# Shaping a minibinder against an FAD-binding domain-containing protein

The target is an FAD-binding domain-containing protein: MQTVDVLVVGAGLAGLHTARLLARRELSVLVVDRRRSLSAGIRTTGIFVRRTLEDFDLPDHLLGPGVRDVLLYPPSRCAPIRLTSDRDEYRVADMPGVYEHARRAAESAGARVMLGVRYDGSSAGVVRLEGAEPVRARFIVGADGARSRVARDLGLDVNRRLIVGAELVHPIASGTTTPAFHCVLDPRVAPGYLGWVIDDGHHAHVGVAGYADAMRAGVRHLLDEFAADAPGRTAPTGPVERRGGPIPVGGVLRRLACPAGLLVGDAAGAVSPLTAGGLDPCLRMSELAASVAADYLRTGDEQQLRRYDGGALRSRFRGRLLLRRVLAGIRSPTAAEAAVAALRVGAGRAMAARVLFGDGSFPDAETRRGHRPRNRHAARSAG

The starting design is this minibinder: MEEFLIDEFREAGEDDDDPEFRRWYRRIEGKVFGLARALARDDEAEVDRLFDIIMNKTDDDDD

The two are predicted to dock like this:
């Protein structure tokens, strides 16, 4: 039976980033994922916010052009609100490339990555795997998504509030107009959340998400209805890929670690409850997770695990959680029309801009503490 | 509009099984209702102030 210091379950961004950081700390790390390819089963649009790109180094060739325009549409699609930042606020990433980059970084640091291998449970440090021999692990990192099996096996907290999202991704003709983020508040296709279109000059992403109990026809059917007339969608020039999956919107979970392991990414609820954005919080929590796990494994001191409580991120998400619940209550097209109208001008418009373009969702990354902000004249409003 | 916003915020703050969230909400409930009133009367400066408190302040900032 093979022995490792850490088994990481899930080869998404959180799992691979955590594995890299642990391997750099000279721990033996094995990553397993049931997928045979990291280009399959992608569950994110891949929209990185500006602060994430400032704090974490991603190769520029994996990132599309900057997006600084957001359009908010009512159910009628009439008179959308255009909100423009004076700087690029989002870039859409080539997520297959991002995962491959993260995999190679983890392997270069000394981690091993086994694809086509499914985590099948653990007991007393022995991990059962489909597609490989059992492994003895001193510590297990659950990076296995919104419905984490590792969380249940370790007796840690599980996500209870989820939405379901789905999207189409396809190539587009180059030379299109300036990219924009189109957001449609339409409870008929996206109850409790929104439909989106983002055209980054290379690919278009068209998606919907919402509460499953209000989506009796299913998210895939509602996606097709939305996509048929989605605003801002450029016609496909090649094959259409489908993505989707559950998204936790209940905020960061409380019991995230125990002597046997810890949770990262969606498994930890590390997703903004308002925007459903998980790419930034997963990186930041993975940084802390790796530090805590390494200190615990080196010293045997269980007090180290208390450092991984999610408190900083949870505190920043409380207001967003409140707003999530308010927006979840907007279930009719008439109410959604009124909501968009309230955001069109004045104080409502200013608040919407603070939500979409603000920096305040995330604690400062330790990896950037010694660096100056690149844009010294831009106001640093949290939002 | 003001009463509608206040009712929506009250329902959202009370509809949670998490005792720590409810405790936080009770601490800032007056500011949440103030935000709803400021939105209803289009008071941009007060919305900016209250939004920052609700969305960006942490438990450490309350101490």
């Amino acid at each position: 039976m093979q022995t490792v210091d850490v088994l990481v379950v899930g080869a998404g961004l959180a799992g691979l980033h955590t594995a890299r950081l642990l391997a750099r700390r000279e721990l033996s790390v094995l990553v397993v994922d049931r997928r045979r390819s990291l280009s399959a089963g992608i569950r994110t649009t891949g929209i990185f916010v500006r602060r994430t790109l400032e704090d974490f180094d991603l190769p520029d060739h994996l990132l599309g052009p900057g997006v600084r325009d957001v359009l908010l549409y009512p159910p009628s699609r009439c008179a959308p609100i255009r909100l423009t930042s004076d700087r690029d606020e989002y870039r859409v990433a080539d997520m297959p490339g991002v995962y491959e980059h993260a995999r190679r970084a983890a392997e270069s640091a000394g981690a091993r990555v086994m694809l086509g291998v499914r985590y099948d449970g653990s007991s007393a440090g022995v991990v059962r795997l489909e597609g490989a021999e059992p492994v003895r692990a001193r510590f297990i990192v659950g990076a296995d998504g919104a419905r984490s099996r590792v969380a249940r096996d370790l007796g840690l907290d599980v996500n209870r509030r989820l939405i379901v999202g789905a999207e189409l991704v396809h190539p587009i003709a180059s030379g299109t107009t300036t990219p924009a983020f189109h957001c449609v508040l339409d409870p008929r296709v996206a109850p409790g959340y929104l439909g989106w279109v983002i055209d980054d000059g290379h690919h278009a992403h068209v998606g919907v998400a919402g509460y499953a109990d209000a989506m009796r026809a299913g998210v895939r059917h509602l996606l097709d209805e939305f996509a048929a007339d989605a605003p801002g969608r450029t016609a496909p020039t090649g094959p259409v890929e489908r993505r989707g999956g559950p998204i936790p919107v209940g905020g960061v979970l409380r019991r995230l670690a125990c002597p046997a392991g810890l949770l990262v990414g969606d498994a930890a609820g590390a997703v903004s409850p308002l925007t459903a954005g998980g790419l930034d919080p997963c990186l930041r929590m993975s940084e802390l997770a790796a530090s805590v796990a390494a200190d615990y494994l080196r010293t045997g001191d269980e007090q180290q695990l208390r450092r991984y409580d999610g408190g900083a991120l949870r505190s920043r998400f409380r207001g967003r959680l409140l707003l999530r619940r308010v927006l979840a209550g907007i279930r009719s097209p008439t109410a959604a029309e009124a909501a968009v109208a309230a955001l069109r001008v004045g104080a409502g418009r200013a608040m919407a801009a603070r939500v979409l373009f603000g920096d305040g969702s995330f604690p400062d990354a330790e990896t950037r503490r010694g660096h100056r902000p690149r844009n010294r004249h831009a106001a640093r409003s949290a939002g | 509009m003001e009463e509608f916003l206040i009712d929506e915020f009250r329902e959202a703050g009370e509809d949670d099984d998490d005792p720590e969230f409810r405790r936080w909400y009770r601490r800032i409930e007056g500011k949440v209702f103030g935000l709803a009133r400021a939105l209803a009367r289009d008071d941009e400066a007060e919305v900016d102030r209250l939004f920052d408190i609700i969305m960006n302040k942490t438990d450490d900032d309350d101490d």

All structures and changes in binding described here are computed predictions, and none has been checked by measurement.

## The binder's second helix and its neighbors

The variant G13V+F21Q+D52Q+I54T comes out far behind the starting design in the prediction. No reliable bound structure emerges, so only the old contacts offer clues. The binder's Phe21 lies against target Leu321, Leu322 and Arg325, and its Asp52 forms a salt bridge with target Arg354. Glutamine supplies neither an aromatic ring nor a charge, which may explain the loss. Binder Gly13 and Ile54 only graze the target, but with four mutations together, none can be singled out.

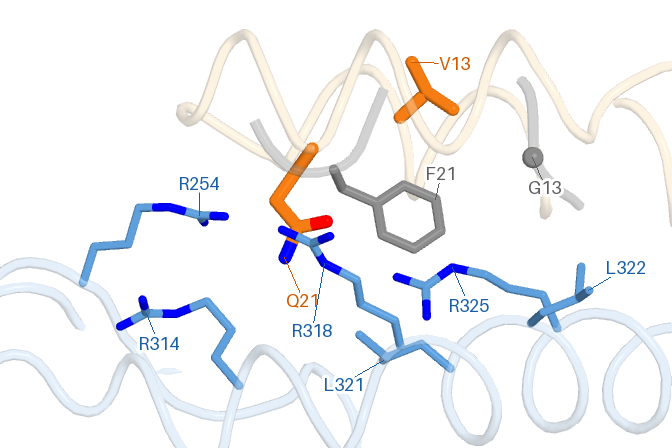
F21Q and G13V near target Leu321, Leu322 and Arg325, with old side chains in gray, new ones in orange and target residues in blue. Only one of the repeated predictions is pictured each time, with dashes for its possible hydrogen bonds; the discussion ignores those that don't recur across predictions.

E20A leaves predicted affinity about where it was. Glu20, on binder helix 2, forms salt bridges with target Arg254 and Arg318, while alanine merely brushes Arg254. Elsewhere, binder Asp59 loses its bridge to target Arg318 and binder Phe4 gains contact with target Ala338. These charge pairs seem dispensable, perhaps because water competes for exposed charges. The starting design stays.

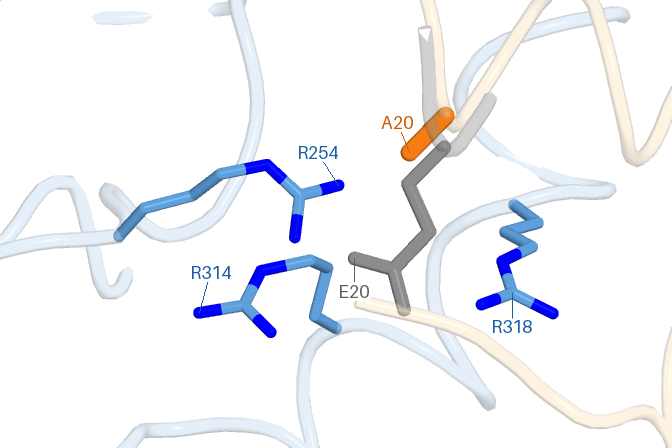
E20A beside target Arg254, Arg314 and Arg318.

Y25F is expected to enhance affinity and becomes the best design so far. Both rings rest on target Leu322 from binder helix 2, and they differ only by tyrosine's hydroxyl. A plausible reading is that a fully nonpolar ring better suits a leucine neighbor, since a buried hydroxyl is costly without a partner. Binder Asn56 also picks up a backbone hydrogen bond with target Arg316.

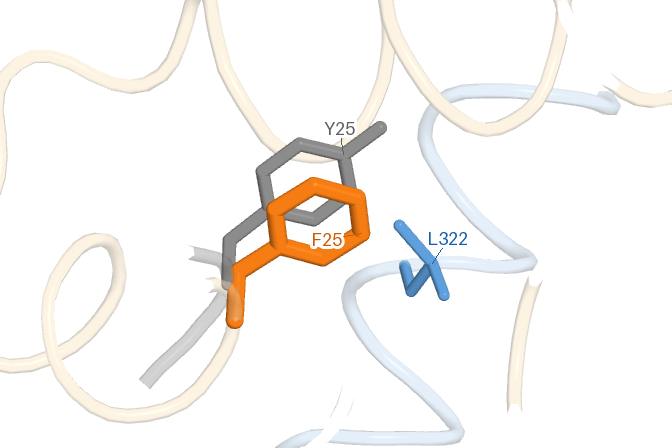
Y25F next to target Leu322.

With Phe25 carried forward, K31S comes out level in the prediction and is not kept. Neither lysine nor serine at this helix 2 position makes lasting contact with the target. Binder Phe51 gains contact with target Leu323 and the Asn56 hydrogen bond disappears, suggesting that this bond is not essential.

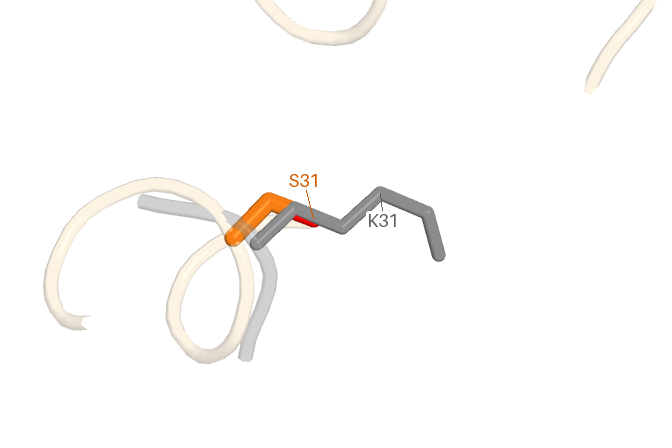
K31S, with no target residue near enough to draw.

## The face toward target Ala347 and Arg354

E20D+I28H+D42G+E44Q is expected to reduce affinity relative to the Y25F design. Binder Asp42, in the loop before helix 3, hydrogen-bonds to the backbone of target Ala347, and glycine has no side chain to do that. Binder Gln44 still touches Ala347 but loses glutamate's contact with target Ala350. Binder Asp20 preserves the salt bridge to target Arg254, although binder Asp18 loses its own. Position 28 stays clear of the target either way. The missing hydrogen bond and a floppier loop are possible causes, but neither is tested alone.

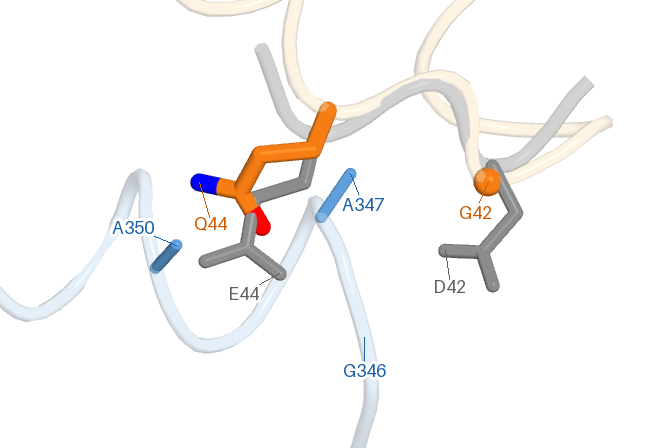
E44Q and D42G near target Gly346, Ala347 and Ala350.

I54H+D60E falls far behind in the prediction, with no dependable binding arrangement. The old contacts do not explain this: Ile54 on binder helix 3 only skims target Gly319, and Asp60 in the binder's tail has no steady partner. Isoleucine may support the binder's own fold in a way histidine cannot, though that is a guess.

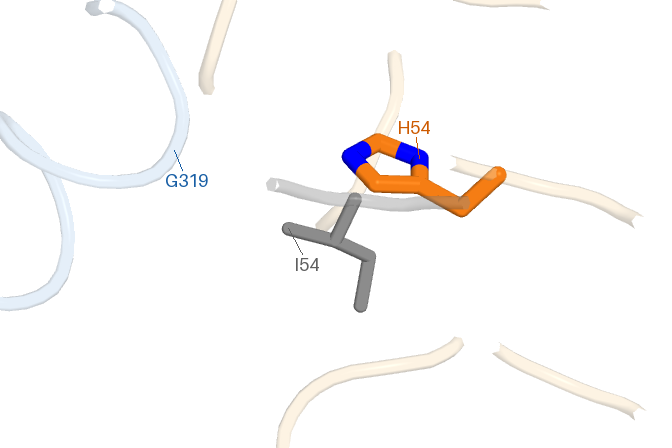
I54H near target Gly319, with the variant overlaid on the earlier design's pose.

For E11G+L39I+D43P+E44A, the expectation is greatly reduced affinity, and the complex cannot be modelled with confidence. Beforehand, binder Leu39 sits against target Ala347 and Met351, and binder Glu44 against Ala347 and Ala350. Binder Asp43 hardly reaches Ala347, and Glu11 has no lasting contact. Glycine tends to loosen a helix, proline restricts a loop, and isoleucine branches closer to the backbone than leucine, so both the fold and the fit could suffer.

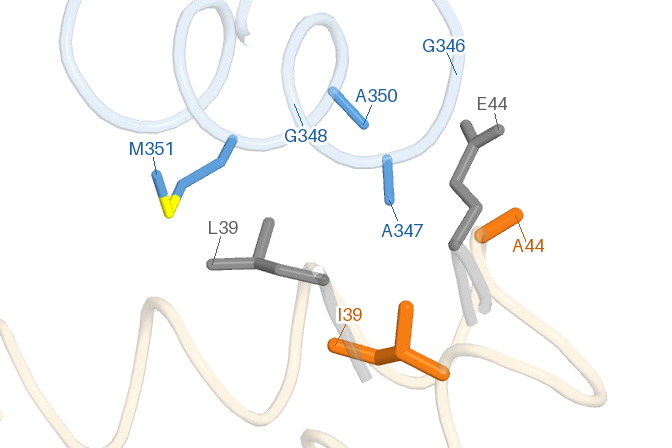
L39I and E44A near target Ala347, Ala350 and Met351, with the variant superimposed on the earlier design's pose.

D16Q+W24Y+F51H+N56F also comes out far behind in the prediction, leaving Y25F as the best design so far. There is no trustworthy new structure, but all four original binder residues touch the target. Asp16 pairs with target Arg161 and Arg325, Trp24 covers target Arg318 and Gly319, and Asn56 makes its backbone hydrogen bond with target Arg316. Phe51 nestles against target Met351, Arg354 and Val355, a largely greasy site that probably suits polar histidine poorly, although the other mutations may matter as much.

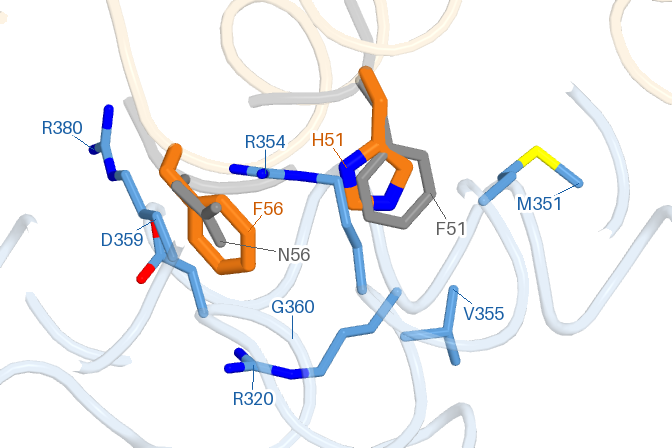
N56F and F51H, with target residues including Arg320, Met351, Arg354 and Val355.

## The binder's first helix

E8L+D48N comes out ahead in the prediction, and both mutations join Y25F in the best design so far. On binder helix 1, Glu8 scarcely reaches target Val326, whereas leucine settles against both Val326 and Ile330. Nearby, binder Phe4 gains contact with target Ala335 and Ala338. On helix 3, Asn48 still leans on target Arg354 but gives up aspartate's salt bridge, and the backbone hydrogen bonds from binder Met55 and Asn56 are lost. Better coverage of the hydrophobic patch likely outweighs those polar losses, though the two mutations are not separated.

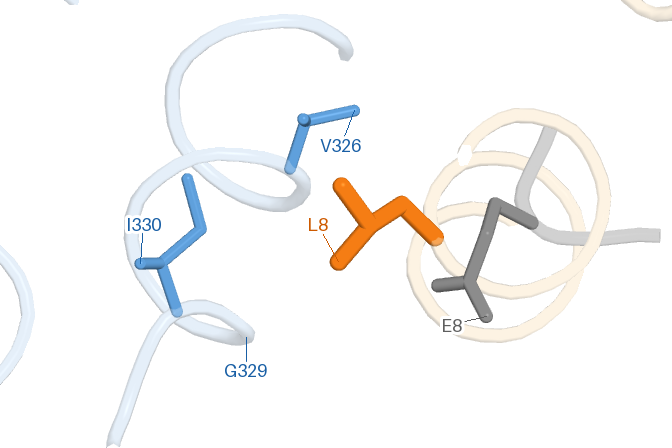
E8L beside target Val326, Gly329 and Ile330.

Predicted affinity is essentially unchanged by E11Q, which is set aside. Although it shares helix 1 with Leu8, binder position 11 makes no sustained target contact as glutamate or glutamine, so its charge appears to matter little.

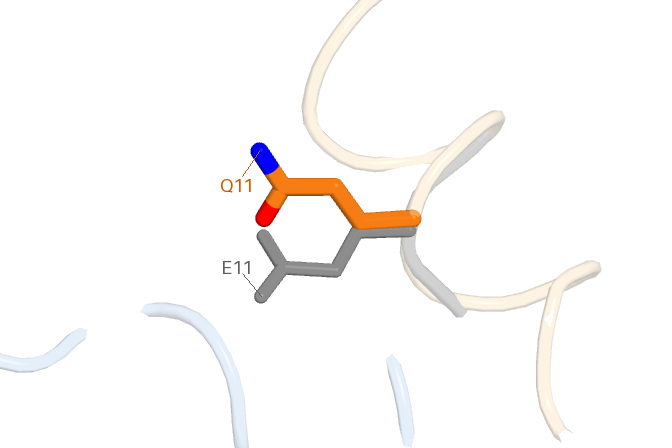
E11Q, with no target residue within drawing range.

F4M+L5Y+E20D+F21I is expected to reduce affinity sharply. Binder Phe4 spreads across target Ala335, Ala338 and Ala339, while methionine only grazes the first two. Binder Ile21 touches target Arg318 and Leu321 but loses the ring's hold on Leu322 and Arg325. Binder Tyr5, like the leucine it replaces, just brushes target Ala342, and Asp20 keeps its bridge to target Arg254. Elsewhere, binder Asn48 gains a hydrogen bond to target Arg354, but binder Lys57 moves near that same positive charge. Losing two broad rings is a reasonable, unproven explanation, and both variants that replace Phe21 fare very poorly.

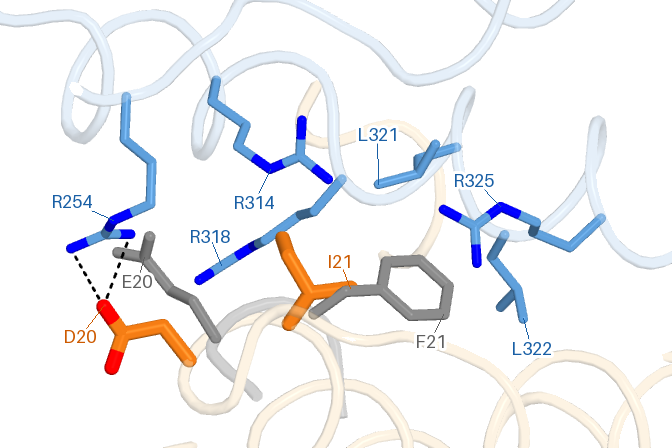
F21I and E20D among target Arg254, Arg318, Leu321, Leu322 and Arg325.

## The tail and the edges of the interface

D62P makes no appreciable difference to the prediction and is not adopted. Neither residue holds on to the target from this spot in the binder's acidic tail, where there is probably little structure for proline to disturb.

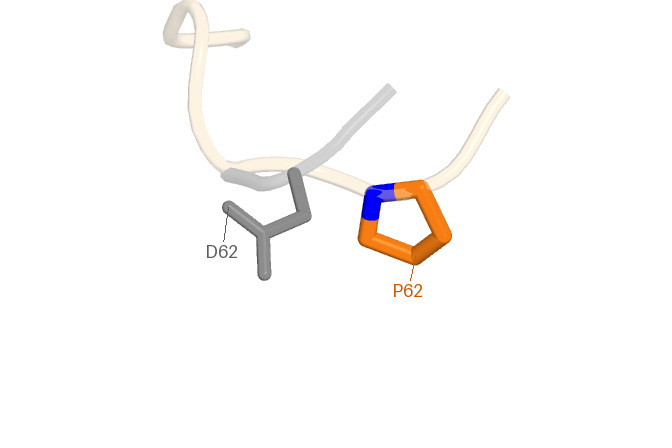
D62P, with the old binder overlaid on the new pose and no target residue close enough to show.

I6V+E11Q+V32A+K57A is expected to enhance affinity, and all four mutations enter the best design so far. Binder positions 6 and 11 stay off the target, and E11Q was neutral alone. Shrinking binder Val32 to alanine leaves only a light touch on target Leu322, while binder Phe9 gains contact with target Leu323. Binder Ala57 just reaches target Ser315, where lysine had no steady partner. Binder Asn48 trades packing against target Arg354 for a backbone hydrogen bond, and binder Arg27 no longer sits near the like charge of target Arg318. A subtle reseating and less repulsion from this arginine-rich surface could both contribute, but no single mutation can take the credit.

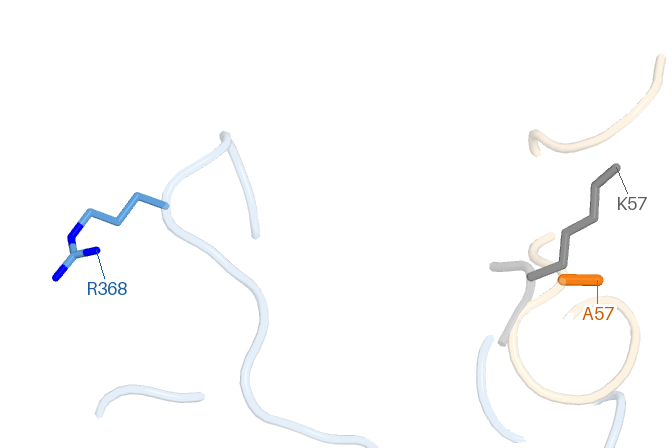
K57A, shown with target Arg368.

D43N+E44Q comes out about even in the prediction and is left out. Binder position 43 still only skims target Ala347, and Gln44 keeps its contact with Ala347 while losing target Ala350. Neither negative charge seems necessary beside these alanines. This also hints that the earlier setback involving E44Q came from its companion mutations, although the background differs.

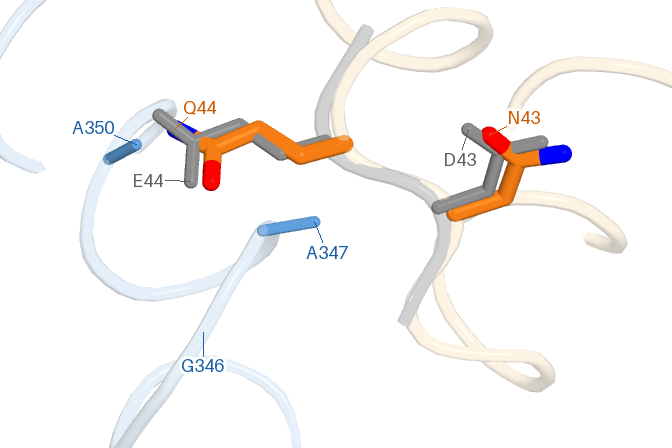
E44Q and D43N beside target Gly346, Ala347 and Ala350.

## The whole interface

The best design overall carries I6V+E8L+E11Q+Y25F+V32A+D48N+K57A. It comes out far ahead of the starting design in the prediction, with a confidently modelled interface.

Its sequence is: MEEFLVDLFRQAGEDDDDPEFRRWFRRIEGKAFGLARALARDDEAEVNRLFDIIMNATDDDDD

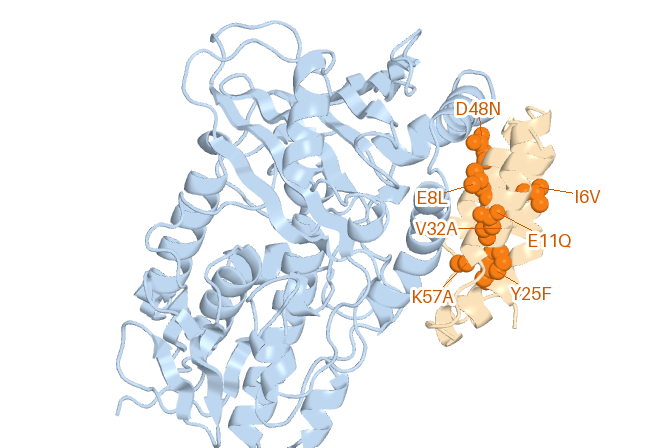
The final complex, with the target in pale blue, the binder in pale orange and side chains that differ from the start as orange spheres.

## What this target wants

The predictions favor broad hydrophobic coverage of the target stretch from Leu321 to Ile330. Binder Phe9, Phe21, Trp24 and Phe25 gather around target Leu322, with phenylalanine preferred over tyrosine at position 25. A nonpolar Leu8 extends the coverage to target Val326 and Ile330, and Phe4 lies over target Ala335 and Ala338. Binder Leu35, Leu39, Val47 and Phe51 surround target Met351, while Met55 reaches target Leu323.

Around these patches, the modelled complex pairs acidic binder residues with target Arg161, Arg254, Arg318, Arg325 and Arg354, and binder Asp42 hydrogen-bonds to the backbone of target Ala347. Individual salt bridges can be spared, as binder positions 20 and 48 suggest, and positions 31 and 62 tolerate the changes tried.

The predictions argue against replacing the aromatic rings at binder positions 4, 21, 24 and 51 with smaller or more polar groups, putting glycine at 11 or 42, or swapping out Ile54. Each of these warnings rests on combined mutations, so it marks a risk without proving a cause.